# Mutating a minibinder against a halobacterial endonuclease

The starting design is a helical minibinder of 77 residues that lays its third and fourth helices against the target, an endonuclease from Halobacteria. All structures and binding outcomes here are computational estimates, and none has been measured.

Target sequence: MSKVDHDPASRRYAKKWQETLDRDESYYIPEKYQLGIVANYLSRHDITYTTEGEVFCYPIDILAVKRGSTIAIELKSRNVGAGIEQAQRNTDYVDYSFLSLWDDDITDELLSRVSDLNIGLLGVGETVTVYSGPSQTGQELCKRSSVIETILDDVRGDPPIQQQ

Starting binder sequence: SEEEDEELIDRALSGRLTIEELFEFVDSFPDDEPAFRFLRRLLRALAERPASDEVQARIFLFARRFHRRRRARRRRR

Predicted complex (target, then binder):
């Protein structure tokens, strides 16, 4: 995890909320905070992952491997439709694809919509809840070993988020 | 009391309070004004003191849920 002490971005968000708390506005929480919770969840379950991974120059928010299966996680704090589309595109590159949203943004309508797709849905609150599991994709665009090597090479480098 | 508020803020920033516990505290107030004061103080402390991204996320989730709940109550009146 990166240091949060005197982080200008974190100070700006906390100050913005403090200054606008009285207003009748809807606030989003930036994806970096969602990433922090998801990354901690993956670490606690001994799932190897990297952030901002690339498969043949195709960027994926989180790439992970569990027991030889590859996993993509698309993080969204808003614009759920774009998140669904991206998670669906990720199915071309990995064995399992998830969309991750803040849990209090998940409605019954959304859950019903996602259950008809081949992507999974994670809800992020104080911890991570799996709302819907993905079907294994039939993807053959990428060798699984190449994806796994990408993840392992990134992990052996300096891990970017202070997971943890 | 202010002493109790400061203790809870310290516990929140160190990751020792859940969102449920934060709501239990603010729901003990008879109306929204003291709860707003506590939340504003918590956010000020978050802007000034170190906390992990996970702890910050928890506090922002609490704040957003508090605000959404208050908006829903105000619109029903």
């Amino acid at each position: 995890m990166s240091k949060v002490d005197h982080d200008p971005a974190s100070r700006r968000y906390a100050k913005k909320w403090q200054e606008t708390l009285d207003r009748d506005e809807s606030y989003y929480i930036p994806e970096k905070y969602q990433l922090g919770i998801v990354a901690n969840y993956l670490s606690r379950h001994d799932i190897t992952y990297t952030t901002e991974g690339e498969v043949f120059c195709y960027p994926i928010d989180i790439l992970a491997v569990k027991r030889g299966s590859t996993i993509a996680i698309e993080l969204k704090s808003r614009n759920v439709g774009a998140g669904i589309e991206q998670a669906q595109r990720n199915t071309d590159y990995v064995d399992y694809s998830f969309l991750s949203l803040w849990d209090d943004d998940i409605t019954d309508e959304l859950l019903s919509r996602v259950s008809d797709l081949n992507i999974g849905l994670l809800g992020v609150g104080e911890t991570v809840t799996v709302y819907s599991g993905p079907s294994q994709t039939g993807q053959e665009l990428c060798k699984r070993s190449s994806v796994i090597e990408t993840i392992l090479d990134d992990v052996r480098g300096d891990p970017p988020i202070q997971q943890q | 009391s202010e002493e109790e508020d400061e203790e809870l803020i310290d516990r929140a920033l160190s990751g020792r309070l859940t969102i449920e516990e934060l709501f239990e505290f603010v729901d003990s107030f008879p109306d929204d004004e003291p709860a707003f004061r506590f939340l504003r103080r918590l956010l000020r402390a978050l802007a000034e003191r170190p906390a992990s991204d996970e702890v910050q996320a928890r506090i922002f989730l609490f704040a957003r849920r508090f605000h959404r709940r208050r908006r829903a109550r105000r619109r029903r009146r």

On binder helix 3, F36, L39, L43 and L46 cover a target helix carrying A14, W17, Q18 and L21. On helix 4, F60 sits among target Y13, A14, W17, I29 and Y33, while L61 meets target I29, W102 and G125. Nearby binder arginines pair with the target's acidic D24, D103, D104, D105 and E126.

Every mutation is in the binder. Each candidate is built from and compared with the baseline, the best design so far.

1. The candidate combines A to F at position 57, R to Y at position 58 and R to K at position 65, all on helix 4. It is predicted to bind far worse. In the baseline, A57 fits against target Y33 and I37, while R58 and R65 form salt bridges with target E126 and D103, respectively. Crowding by the new rings or loss of a charge pair could be responsible, but the model cannot place the candidate reliably.

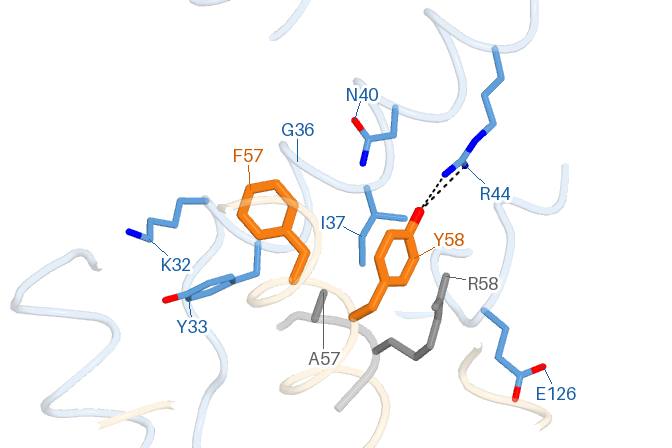
A to F at position 57 and R to Y at position 58 near target Y33, I37 and E126, with old side chains gray, new ones orange and target residues blue. Throughout, dashed lines are the polar contacts of just the one model drawn; the text follows the consensus of the predictions, so the two can differ.

2. The mutation is L to D at position 61, on helix 4. The modelled interface deteriorates sharply. Leucine rests on target I29, W102 and G125, and with aspartate no dependable arrangement emerges. The likely cost is burying a charge against a largely nonpolar patch, where it would shed water without gaining a partner.

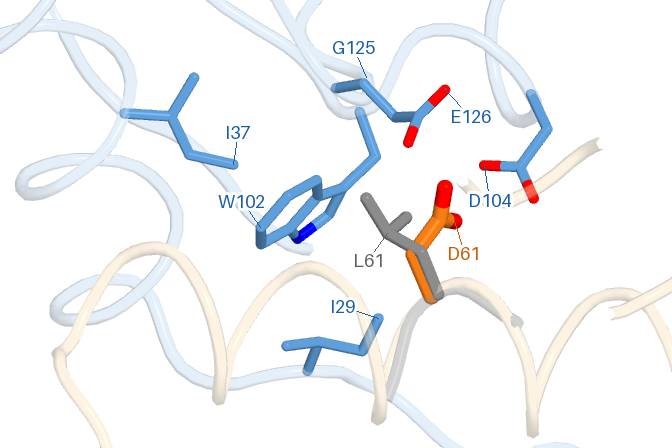
L to D at position 61, overlaid on the earlier pose beside target I29, W102 and G125.

3. Farther along helix 4, H to L at position 67 makes the design much less likely to bind, by the model. Histidine hydrogen-bonds to the backbone of target R23 and E25 and lies against D24, E25 and Y27. The candidate's placement is uncertain, but a leucine side chain cannot form hydrogen bonds, which suggests that this target loop needs a polar partner.

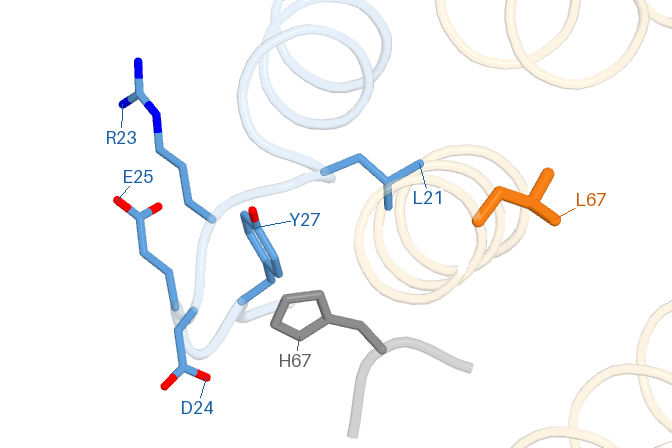
H to L at position 67, overlaid on the earlier pose beside target R23, D24, E25 and Y27.

4. In a binder loop, the mutation is T to S at position 18. The modelled interface improves, and this becomes the baseline. Either side chain only grazes target E126. Elsewhere, binder H67 trades contact with target Y27 for L21 and S26, and binder R71 loses its salt bridge to target D24. These shifts do not clearly explain the gain.

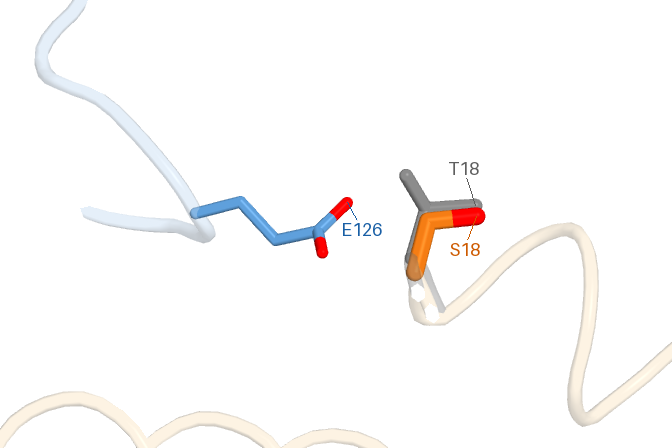
T to S at position 18, next to target E126.

5. Helix 4 receives F to W at position 60, R to S at position 64 and R to K at position 70. Predicted binding is far worse. In the baseline, F60 fills the pocket around target W17 and Y33, R64 reaches across W17, I29 and W102 to D104 and D105, and R70 pairs with target D24. Tryptophan may be too large for the pocket, though without a trustworthy complex the mutations' effects cannot be separated.

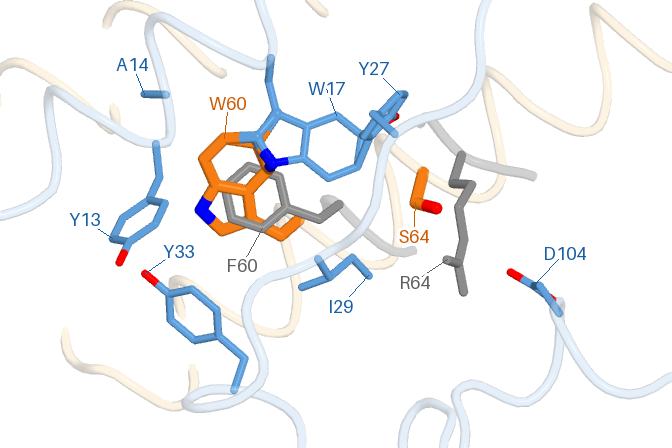
F to W at position 60 and R to S at position 64, with target Y13, W17, I29, Y33 and D104.

6. This candidate pairs S to T at position 18 with R to M at position 64. The modelled interface deteriorates greatly. Methionine stays against target W17 and I29 and touches D104, but gives up W102 and the salt bridges to D104 and D105. Binder R65 also loses its bridge to target D103. Restoring threonine undoes the earlier gain, so the decline cannot be assigned to position 64 alone.

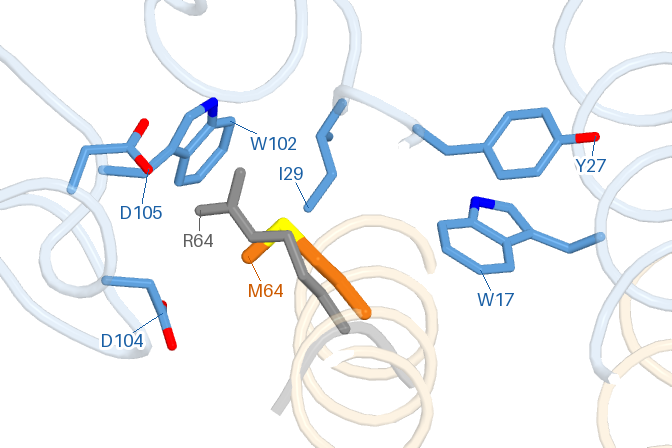
R to M at position 64, with target W17, I29, W102, D104 and D105.

7. The mutations are F to I at position 36 on helix 3, with D to V at position 53 and R to S at position 71 on helix 4. By the model, binding is far less likely. Baseline F36 touches target L21, D53 meets target K32 and Y33, and R71 only skims target D24. Isoleucine and valine branch near the backbone and may weaken the helices, but no reliable complex is available to show the cause.

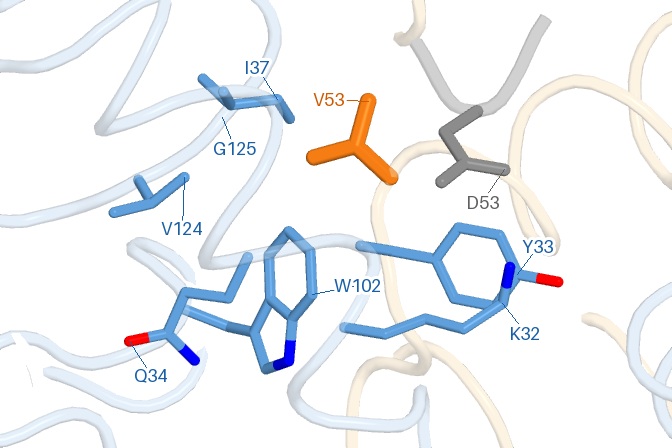
D to V at position 53, overlaid on the earlier pose near target K32, Y33 and I37.

8. The candidate carries L to A at position 39 on helix 3, with D to I at position 53 and E to I at position 54 on helix 4. It is predicted to bind better and becomes the baseline. Binder D53 had a salt bridge with target K32 but also sat near the like-charged target D7, whereas I53 lies against target D5 and Y33. I54 exchanges a hydrogen bond to target N40 for contact with G36, I37 and N40, and A39 scarcely reaches target L21. Added nonpolar contact and relief of repulsion plausibly help, although no mutation is tested alone.

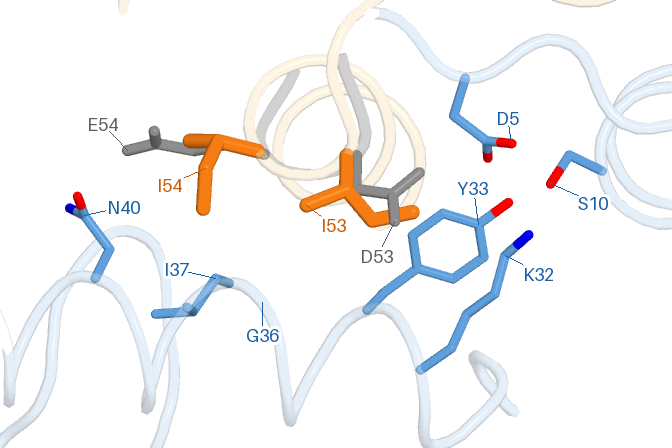
D to I at position 53 and E to I at position 54, with target D5, K32, Y33, G36, I37 and N40.

9. With R to K at position 64, predicted binding is about the same, and the baseline keeps arginine. Lysine retains contact with target W17 and I29 and the salt bridge to D105, while losing W102 and the bridge to D104. Arginine's broader reach therefore appears dispensable.

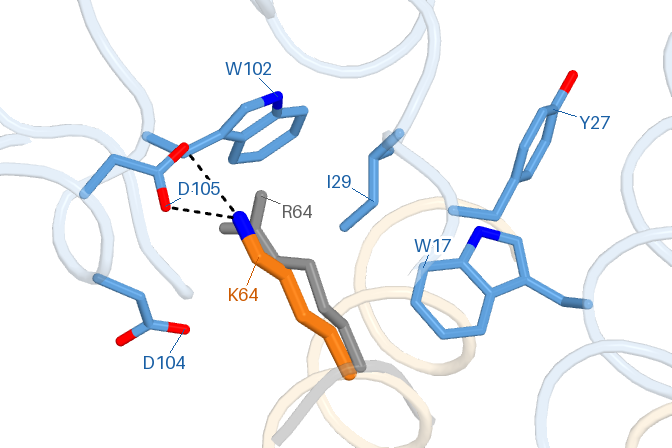
R to K at position 64, with target W17, I29, W102, D104 and D105.

10. On helix 3, R to L at position 40 leaves the modelled interface about as good as before, and the baseline stands. Arginine hydrogen-bonds to the backbone of target Q18 and touches L21, while leucine simply rests against both residues. The hydrogen bond may matter little, or gains such as a salt bridge from binder R70 to target D22 may offset its loss.

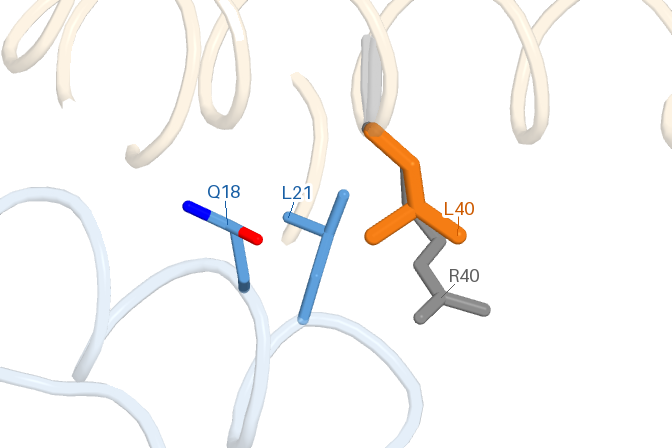
R to L at position 40, beside target Q18 and L21.

11. The candidate combines L to N at position 43 and A to P at position 47 on helix 3 with A to K at position 57 on helix 4. It is predicted to bind much worse. Baseline L43 covers target W17, Q18 and L21, A47 meets target A14 and K15, and A57 faces target Y33 and I37. The model finds no convincing fit. Polar groups at nonpolar sites and a proline within a helix could each contribute.

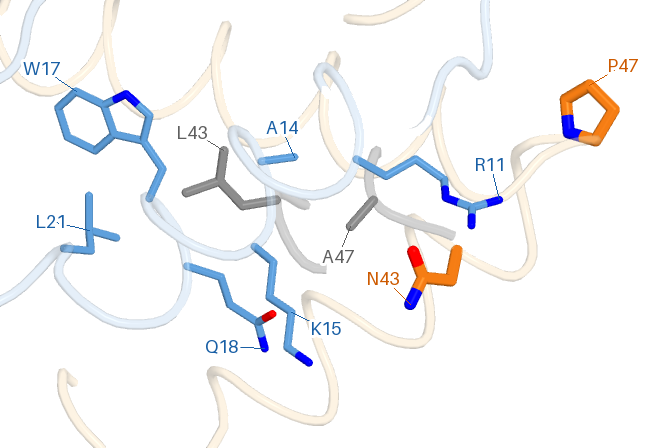
L to N at position 43 and A to P at position 47, overlaid on the earlier pose near target A14, K15, W17 and L21.

12. Here A to P at position 47 comes with R to L at position 75, near the end of helix 4. The modelled interface deteriorates severely, leaving the binder's position unresolved. Baseline R75 hardly reaches target D24, whereas A47 sits directly against target A14 and K15. Proline, which lacks the backbone hydrogen that a helix uses, is the likelier cause, though it is not isolated.

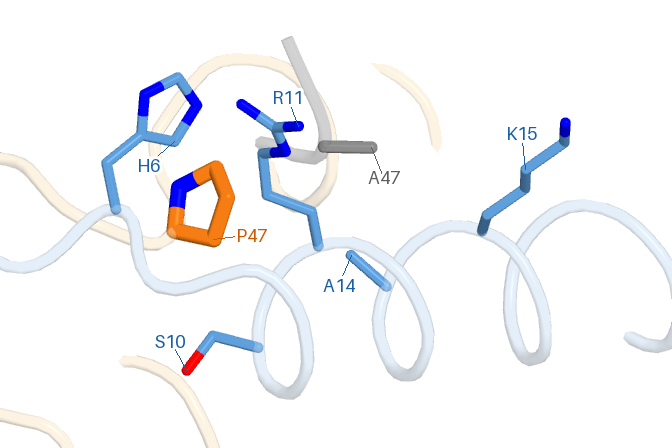
A to P at position 47, overlaid on the earlier pose near target R11, A14 and K15.

13. Helix 3 receives R to K at position 40 and R to K at position 44. The design is more likely to bind, by the model, and both mutations enter the baseline. Each lysine lies against target Q18, and position 40 gives up its hydrogen bond to that residue's backbone and its contact with target L21. On helix 4, A63 gains target W17, and H67 gains target E25 and S26 while losing W17. The smaller side chains may let the binder settle differently, but the local contacts offer no clear explanation.

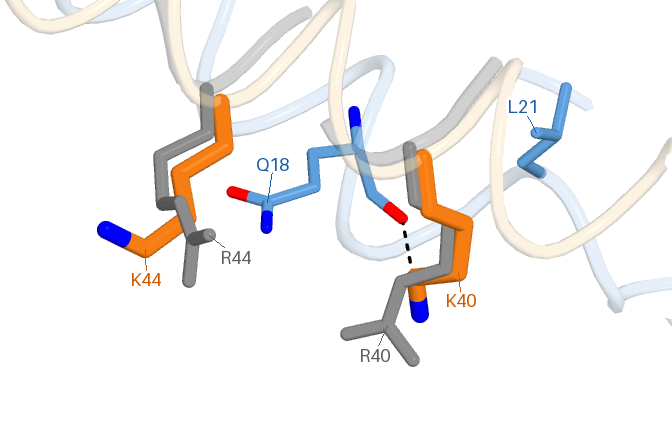
R to K at positions 40 and 44, beside target Q18 and L21.

14. The mutations are I to Y at position 19, on helix 2, and H to L at position 67. Predicted binding becomes far worse. Tyrosine still touches target E126, but the backbone hydrogen bond there disappears. L67 lies against target L21, D24 and E25 without histidine's hydrogen bond to the R23 backbone. Candidate 3 suggests that leucine could account for the decline, leaving tyrosine's share unknown.

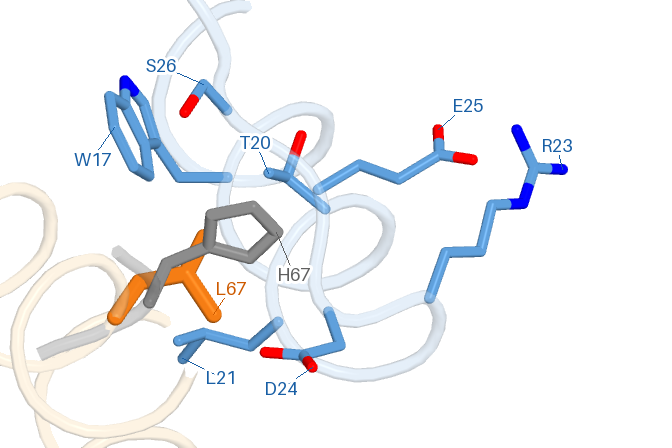
H to L at position 67, with target L21, R23, D24, E25 and S26.

15. Helix 4 takes A to R at position 63, R to K at position 64 and R to K at position 71. The modelled interface deteriorates markedly. Where alanine touched only target W17, R63 hydrogen-bonds to W17 and T20 and reaches L21 and Y27. However, K64 leaves target W17, I29 and W102, K71 retains only a link to target D24, and binder L43 loses W17. The long arginine may displace its neighbors from this surface, so new hydrogen bonds need not mean a better fit.

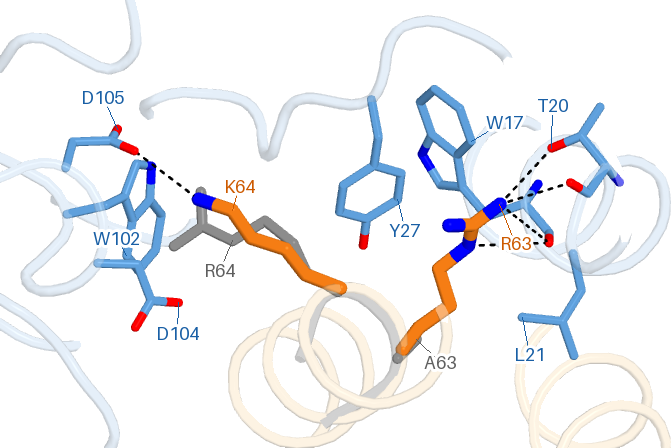
A to R at position 63 and R to K at position 64, with target W17, T20, L21, Y27 and D105.

16. The candidate carries I to V at position 19, F to L at position 36 and R to D at position 64. By the model, it is about as likely to bind, and the baseline stays. V19 preserves the backbone hydrogen bond with target E126, and L36 still covers target L21. D64 touches target W17 and I29 but loses the salt bridges and sits near the like-charged D104. A new bridge from binder K40 to target D22 may compensate. In this combination, position 64 does not seem to need a positive charge.

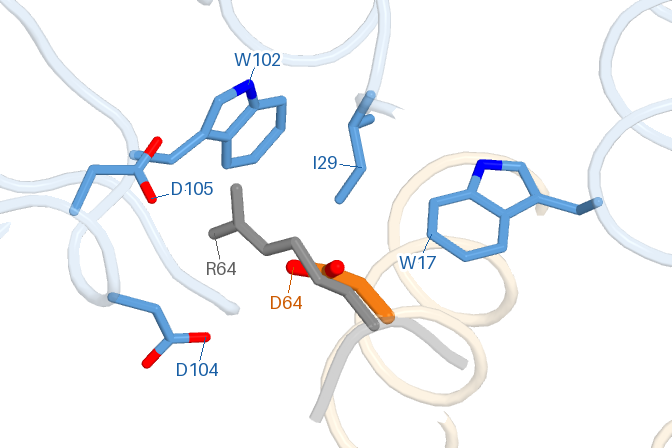
R to D at position 64, with target W17, I29, W102, D104 and D105.

17. With F to S at position 60, the design is predicted to bind far worse. Phenylalanine spans target Y13, A14, W17, I29 and Y33, while serine reaches only I29. Binder I53 and Q56 also lose their hold on target D5. Binder R71 and R75 gain salt bridges to target D24, but these apparently cannot make up for an emptied hydrophobic pocket.

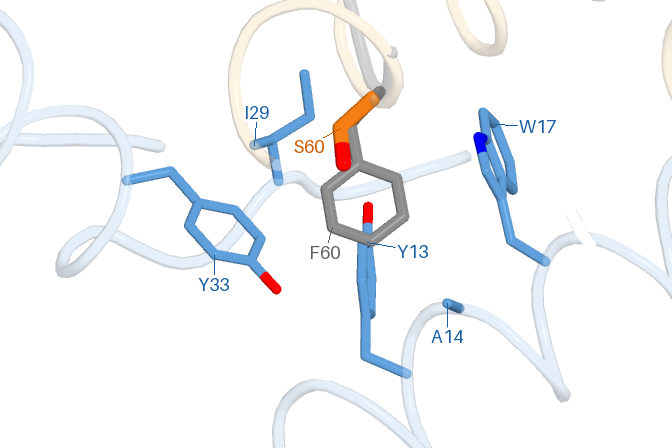
F to S at position 60, among target Y13, A14, W17, I29 and Y33.

18. Helix 3 takes L to E at position 43 and L to A at position 46. The modelled interface deteriorates. E43 keeps target L21 but loses W17 and Q18, and A46 has no lasting contact where leucine met target A14. Binder K40 and K44 also come away from target Q18. Together, the mutations seem to loosen the helix by thinning its nonpolar face.

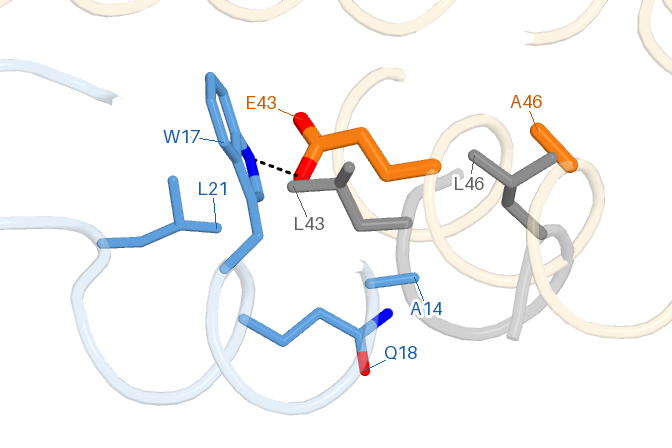
L to E at position 43 and L to A at position 46, with target A14, W17, Q18 and L21.

The best design overall is candidate 13, which has a confidently modelled interface and is predicted to bind far better than the start. It carries T to S at position 18, L to A at position 39, R to K at positions 40 and 44, D to I at position 53 and E to I at position 54.

Final binder sequence: SEEEDEELIDRALSGRLSIEELFEFVDSFPDDEPAFRFAKRLLKALAERPASIIVQARIFLFARRFHRRRRARRRRR

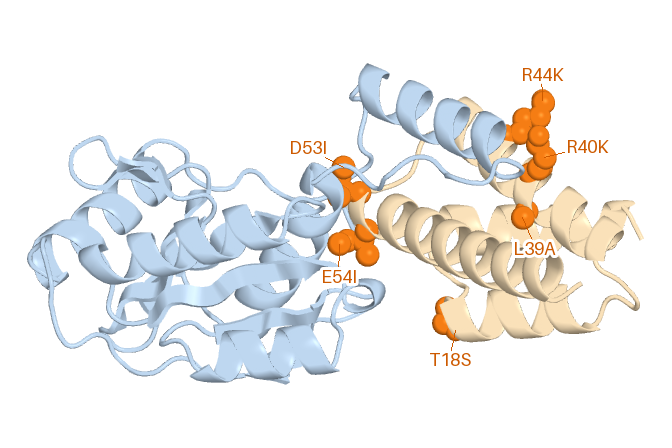
The whole final complex, with the target pale blue, the binder pale orange and side chains that differ from the start as orange spheres.

For this target, the predictions favor a nonpolar center. Binder F60 fills the pocket around target W17 and Y33, and L61 covers target I29 and W102. Leucines at binder positions 43 and 46 appear to support them, with alanines at the close-fitting positions 47, 57 and 63. Isoleucines at 53 and 54, introduced with alanine at 39, are favored over the original acids.

At the rim, the predictions favor binder H67, which can hydrogen-bond to the target's loop backbone, along with serine at 18 and the lysine pair at 40 and 44. Charge matching appears less strict. Position 64 tolerates lysine, and even aspartate in one combination, with both still touching target W17 and I29, although that contact does not rescue the methionine candidate.

The clearest things to avoid, by the model, are a small polar residue at 60, an acid at 61 and leucine at 67. Combined mutations also argue, less directly, against proline at 47, bulky residues at 57 or 63, and polar residues at 43.